Shaping a minibinder around a fungal glutaredoxin domain

A tyrosine on a loop, just ahead of a cysteine, marked the binding site on the target, a glutaredoxin domain-containing protein from Ascomycota. Its designed partner was a three-helix minibinder of 64 residues. All structures and binding outcomes described here were computed, not measured.

Target sequence: MSAVKTKVESIIADHCVVVFSKSYCSYSRASKALLTELGIPFFALELDQIEDGAAIQYALQDITRQRTVPNIFIGKKHIGGNSDLQARKAELPALLRAAEALKANA

Starting binder: QPPIPMTEQEEENMLRHYRRVLREGRALGSAEAVRRALRYYFTPAELRELPAVRRRAARRAAAQ

A model of the two together, with the target as the first chain:
Amino acid sequence: MSAVKTKVESIIADHCVVVFSKSYCSYSRASKALLTELGIPFFALELDQIEDGAAIQYALQDITRQRTVPNIFIGKKHIGGNSDLQARKAELPALLRAAEALKANA
Amino acid sequence: QPPIPMTEQEEENMLRHYRRVLREGRALGSAEAVRRALRYYFTPAELRELPAVRRRAARRAAAQ
């Protein structure tokens, strides 16, 4: 198991909502905008701006089978990309509440 | 396709990333490696927009 893969798993475990992102990506921006609209706090990591961003993207592909950003997790569950998040807009407040409950009981 | 146009700062971030990918791909020593890296990190839409993004950035730099 790689140190980068362990780092990715730690980030996913430490935050109820995680958006792996690129700072200039329009789809990443759309996902962040939806979460902000709903008042849902999230942790975003801008892979284009960090030294190990490429390694993280490869680790995400290995873990999730998804190469692209945004790459979104809620309550440790892989949601997918922007289209997946948008499709589940009505569910997102409940998904957040479940993620918060899970984290409080861990 | 994107719901919001890129800001000037986002364009600069994109170009910084593009230059890094080019540098890393060239270090592998083949044009195919560069093309593969670009297609990995950038969507087709981003690749189509790069020439215009580069031109706008050059104009901003010349104006400063």

In the starting model, binder residues E10, M14, H17, F42 and E46 surrounded that tyrosine, Y24. The two glutamates also formed salt bridges, E10 with target R29 and E46 with target K22. The binder's N-terminal loop lay along target S26 and R29, while Y40 and Y41 of its second helix covered target A54, Q57, Y58 and R67. Every substitution below was in the binder, and each candidate was built from and compared with the incumbent, the best design so far.

The first candidate, H17Y/E46F, was predicted to diminish binding greatly. H17, in the first helix, had hydrogen-bonded to target Y24, and E46, in the third, had supplied a charge that phenylalanine could not offer target K22. The candidate could not be placed reliably, leaving its contacts unknown.

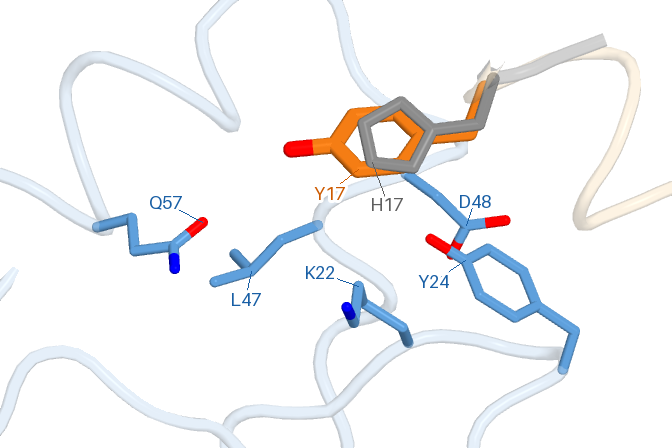
H17Y overlaid on the earlier pose, with the old side chain gray, the new one orange and target residues, including Y24 and D48, blue. These views use one predicted model apiece and draw its polar contacts as dashes; the discussion ignores those that don't recur across predictions.

With I4L/M14I/E46L, the modelled interface deteriorated severely. Binder I4 had rested against target R29, and M14 against Y24. No dependable pose emerged, and either reshaping these hydrophobic side chains or removing the glutamate's charge could have been responsible.

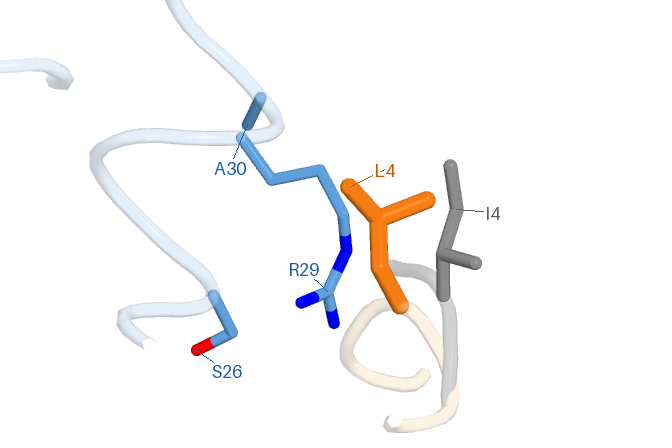
I4L on the earlier pose, beside target S26, R29 and A30.

M6F/N13T/E46F brought a large predicted loss of binding. It enlarged a loop residue that had grazed target Y24 and R29, replaced the asparagine bonded to target S23 and again removed the partner of K22. Its placement was uncertain, and the starting design remained the incumbent.

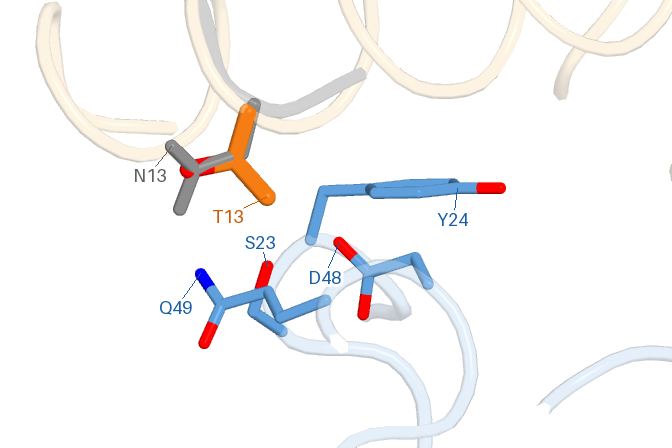
N13T on the earlier pose, near target S23, Y24 and D48.

A37E/R39E/Y40R, all in the second helix, was predicted to boost binding and became the incumbent. E37 had no steady partner, while E39 gained a backbone hydrogen bond to target R67. R40 kept its own backbone bond to R67 but gave up the tyrosine's packing and its bond to target Q61. The pose shifted, moving binder I4 from target R29 to backbone bonds with S26 and Y27. An acid may have suited the surroundings of R67, but no substitution was tested alone.

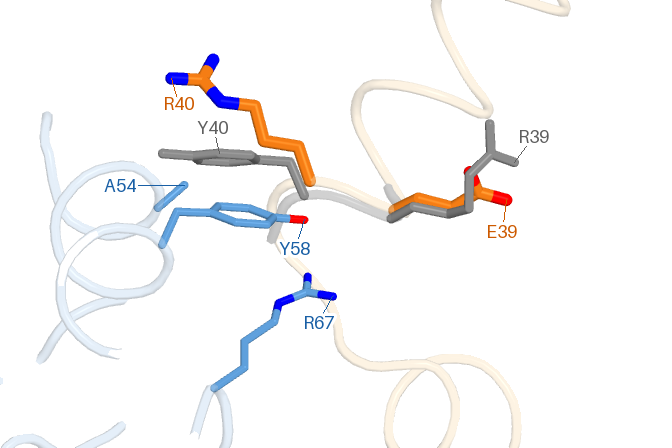
Y40R and R39E near target A54, Y58 and R67, with the old binder laid onto the new pose.

The modelled interface deteriorated sharply with Q1M/M6V/N13D. Binder Q1 had been peripheral, but M6 and N13 had both leaned on target Y24, and N13 had bonded to S23. Valine has less reach, and aspartate lacks the amide's hydrogen-bond donor, though without a trustworthy pose these explanations stayed tentative.

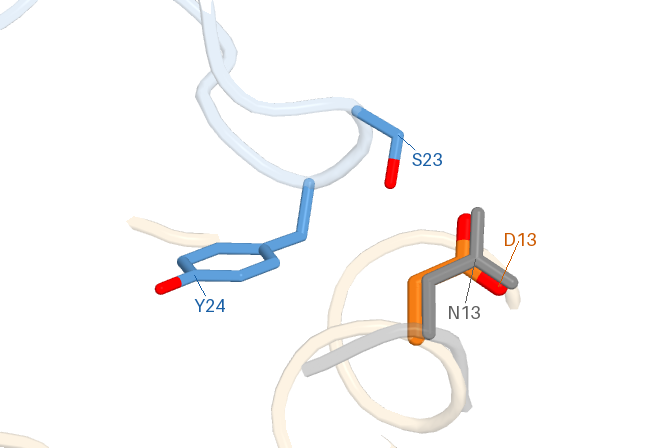
N13D beside target S23 and Y24.

P3Q/E10D/R20P was predicted to diminish binding severely. No clear arrangement was found. Binder P3 had only brushed target Y27, so the first helix offered likelier causes: aspartate may have fallen short of target R29, while proline removed the arginine bonded to the backbone of target D48 and could have distorted the helix.

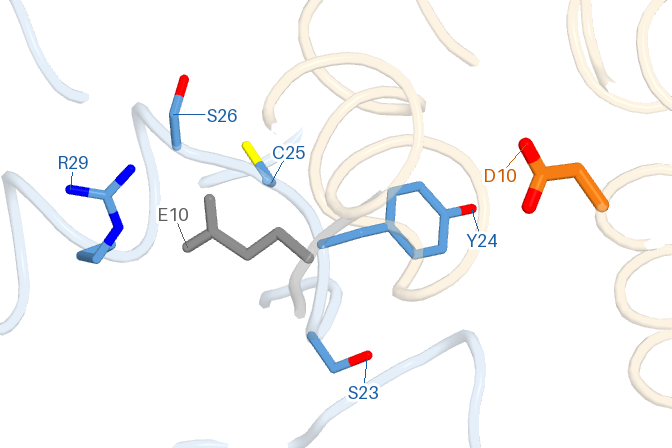
E10D on the earlier pose, near target Y24, S26 and R29.

For Q1L/N13F/F42K, predicted binding fell steeply. Besides changing the lightly engaged N-terminus, this candidate removed the amide bonded to target S23 and put a positive charge on a loop residue whose backbone had bonded to target R67. Repulsion was plausible, but the pose was too uncertain to show it.

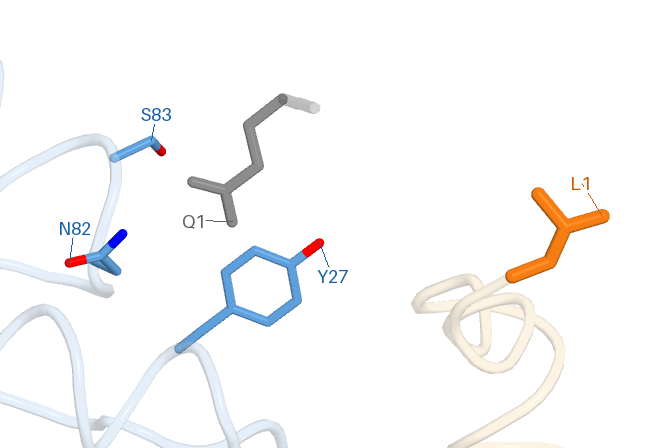
Q1L on the earlier pose, near target Y27, N82 and S83.

I4L/M6A, confined to the N-terminal loop, made the modelled interface deteriorate greatly. I4 had nestled against target S26 and Y27 and bonded to both through its backbone, whereas L4 only skimmed the surface. A6 lost methionine's packing on target Y24, and the backbone bonds from binder P5 to target R29 and binder F42 to target R67 disappeared. The original side chains probably helped hold the backbone in position.

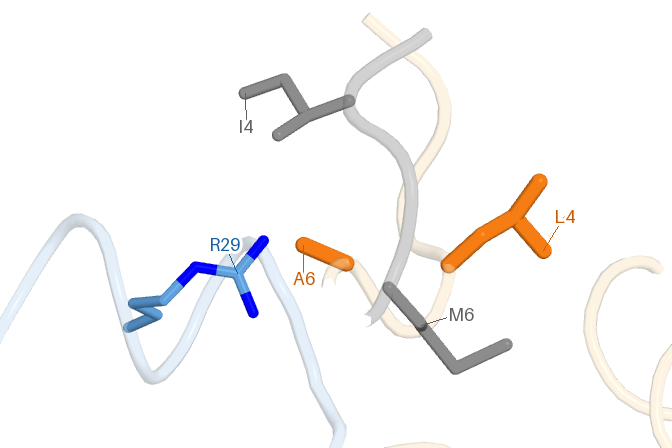
I4L and M6A near target R29, with the old binder laid onto the new pose.

With H17A/A52K, the modelled interface improved, and both substitutions were carried forward. Alanine surrendered histidine's hydrogen bond to target Y24 and most of its contact with Y24 and D48, while K52 made no lasting contact. However, binder N13 now settled against target S23 and bonded to its backbone, and F42 packed against Y24. A smaller residue at position 17 may have let these groups fit more closely.

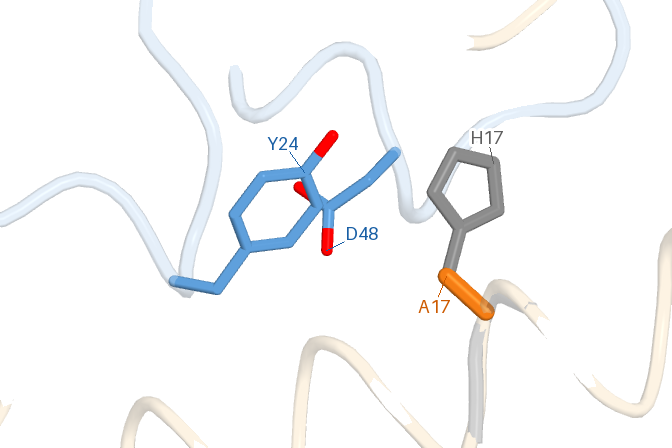
H17A beside target Y24 and D48.

E10K/T43E/E46Y was predicted to diminish binding drastically, and gave no credible pose. It removed both glutamates that paired with target R29 and K22, along with the loop threonine that lay against target R67. Lysine at position 10 would presumably have turned attraction to R29 into repulsion.

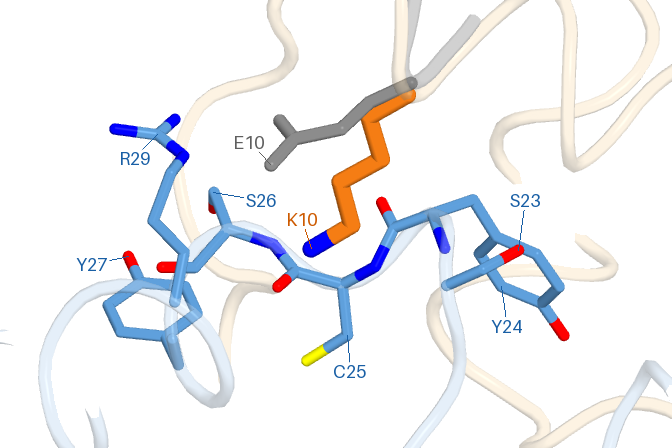
E10K on the earlier pose, near target Y24, S26 and R29.

A large deterioration of the modelled interface followed R40T/E46K. Binder R40 had by then rested on target A54, while E46 had paired with K22 and hydrogen-bonded to Y24. The new contacts could not be established, but placing a lysine opposite another lysine was a likely liability.

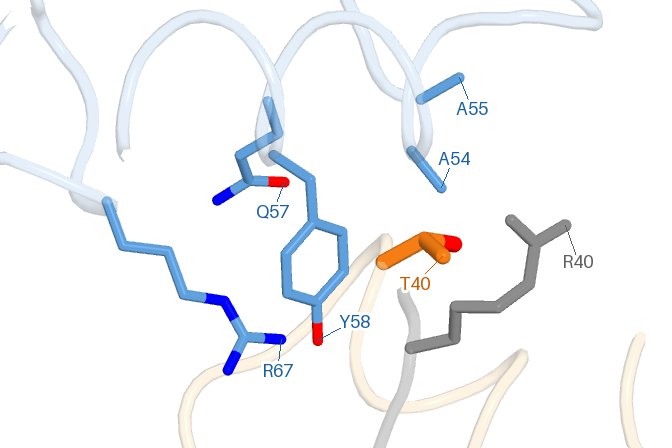
R40T on the earlier pose, near target A54, Y58 and R67.

E11D/A62R left predicted binding essentially unchanged, and the incumbent stayed. Neither position, in the first and third helices respectively, held a steady target contact before or after substitution.

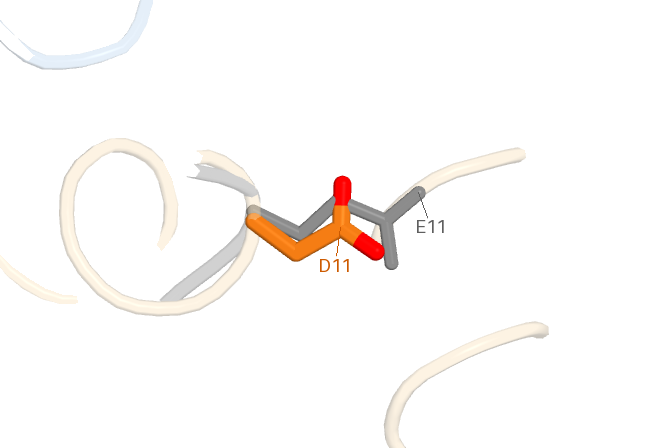
E11D, with no target residue close enough to be drawn.

P3V/Y41N/R48A was predicted to boost binding and took over as incumbent. V3 brushed target Y27 as proline had, and position 48 stayed out of the interface. N41, at the end of the second helix, kept the backbone bond to target K22 while shedding tyrosine's contact with A54. The contacts did not explain the gain.

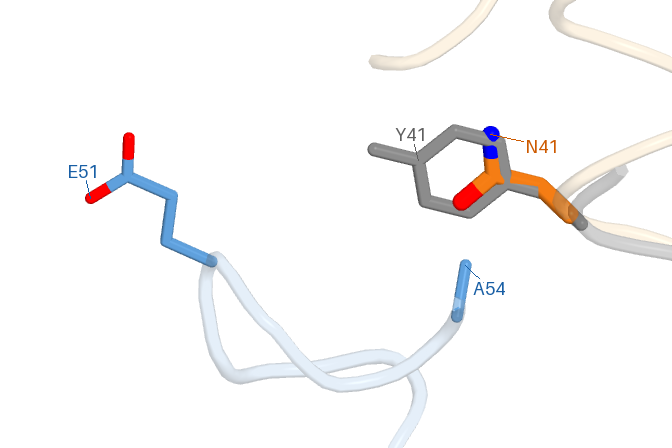
Y41N near target E51 and A54.

Under Q1T/N13S/N41E, the modelled interface deteriorated markedly. T1 lost glutamine's contacts with target N82 and S83, and S13 left target S23 and Y24 to bond with D48. E41 gained a salt bridge to target K22 and a hydrogen bond to Y24. Yet the pose shifted, returning binder I4 from target S26 and Y27 to R29 and bringing binder R40 near the like charge of target R67. The new polar contacts apparently could not offset these changes.

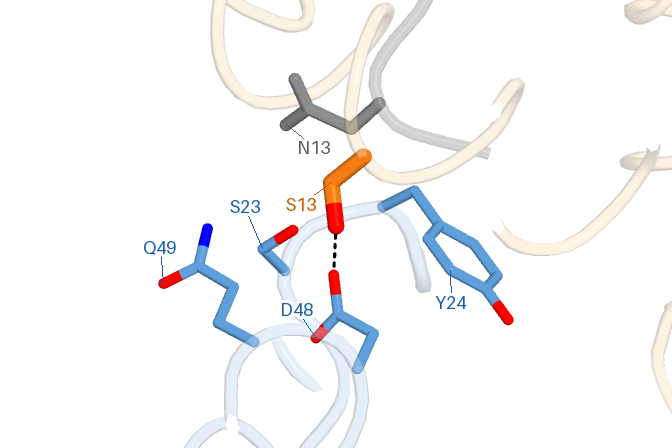
N13S among target S23, Y24, D48 and Q49.

Q1Y/N13F/P44Y was predicted to diminish binding. Y1 lay against target S83 and Q86 without the hydrogen bond to N82, and F13 retained packing on target S23 and Y24 without the bond to the S23 backbone. Y44 lost proline's faint contact with target R67. Aromatic bulk seemed a poor exchange for amide hydrogen bonds.

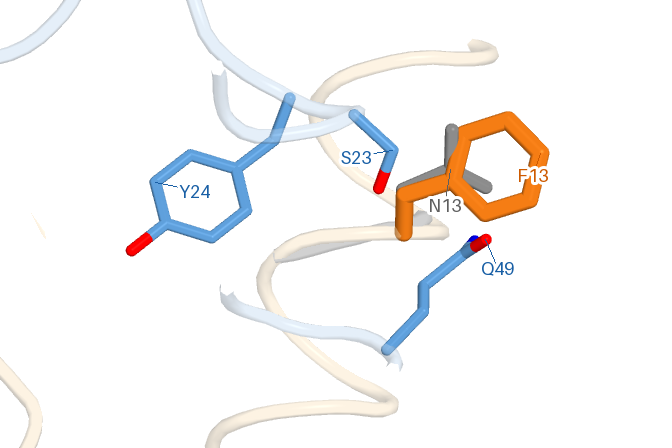
N13F beside target S23, Y24 and Q49.

I4W/E46D caused a steep decline in the modelled interface. Tryptophan kept the backbone bond to target S26 but lost that to Y27, and packed against A30 instead. Aspartate still bonded to target Y24 but formed no salt bridge with K22, suggesting that reach mattered as well as charge. Binder F42 and T43 also let go of target R67.

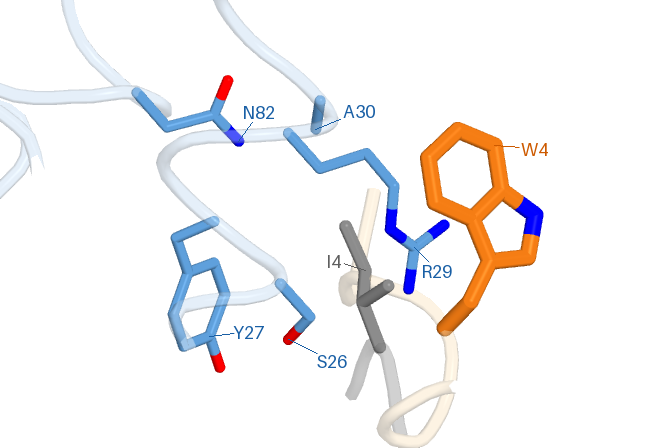
I4W near target S26, Y27, R29 and A30.

With M14V/N41W, predicted binding diminished. V14 still touched target Y24, while W41 hydrogen-bonded to it and spread across target K22, L47, D48, G53, A54 and Q57. Binder R40 gained a backbone bond to Q57, but I4 lost its hold on target S26 and Y27. Filling one side of the site may have pried the other loose.

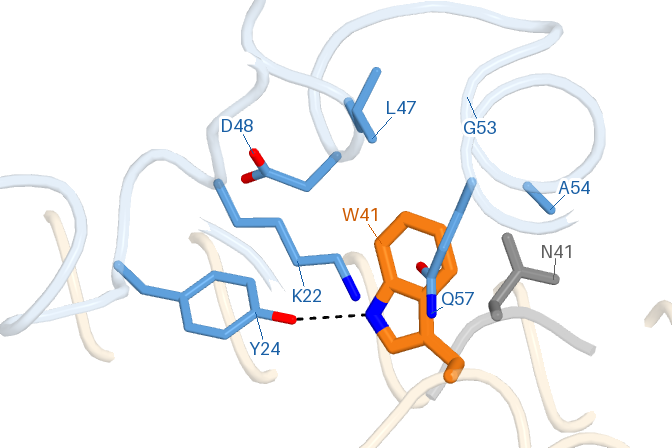
N41W among target K22, Y24, D48, A54 and Q57.

The best design overall was therefore the incumbent carrying P3V/H17A/A37E/R39E/Y40R/Y41N/R48A/A52K. Its interface was modelled with confidence, and it was predicted to bind far better than the starting design.

Final binder: QPVIPMTEQEEENMLRAYRRVLREGRALGSAEAVRRELERNFTPAELAELPKVRRRAARRAAAQ

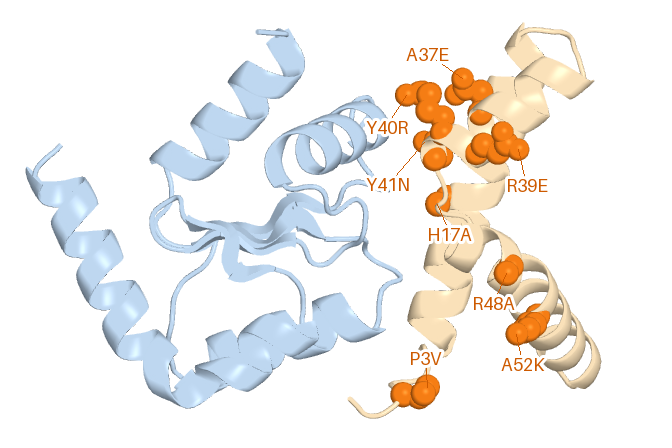
The final complex, with the target pale blue, the binder pale orange and side chains that differ from the start as orange spheres.

The predictions favored a binder that enclosed target Y24 with hydrophobic side chains at M6, M14 and F42, flanked by glutamates at positions 10 and 46 to reach target R29 and K22. They also favored asparagine at binder position 13 for target S23, glutamine at position 1 for N82 and arginine at position 20 for the D48 backbone. Isoleucine at position 4 suited the backbone bonds to target S26 and Y27, while the binder's stretch from E39 to T43 engaged R67, A54 and K22. Because substitutions always came in groups, these individual preferences remained inferences.

Smaller residues were accommodated at binder positions 17 and 41. The changes to avoid, by these predictions, were shortening, neutralizing or reversing the two glutamates, trading bonded amides for aromatic rings, and adding contacts at position 41 at the expense of the N-terminal loop's hold on the target.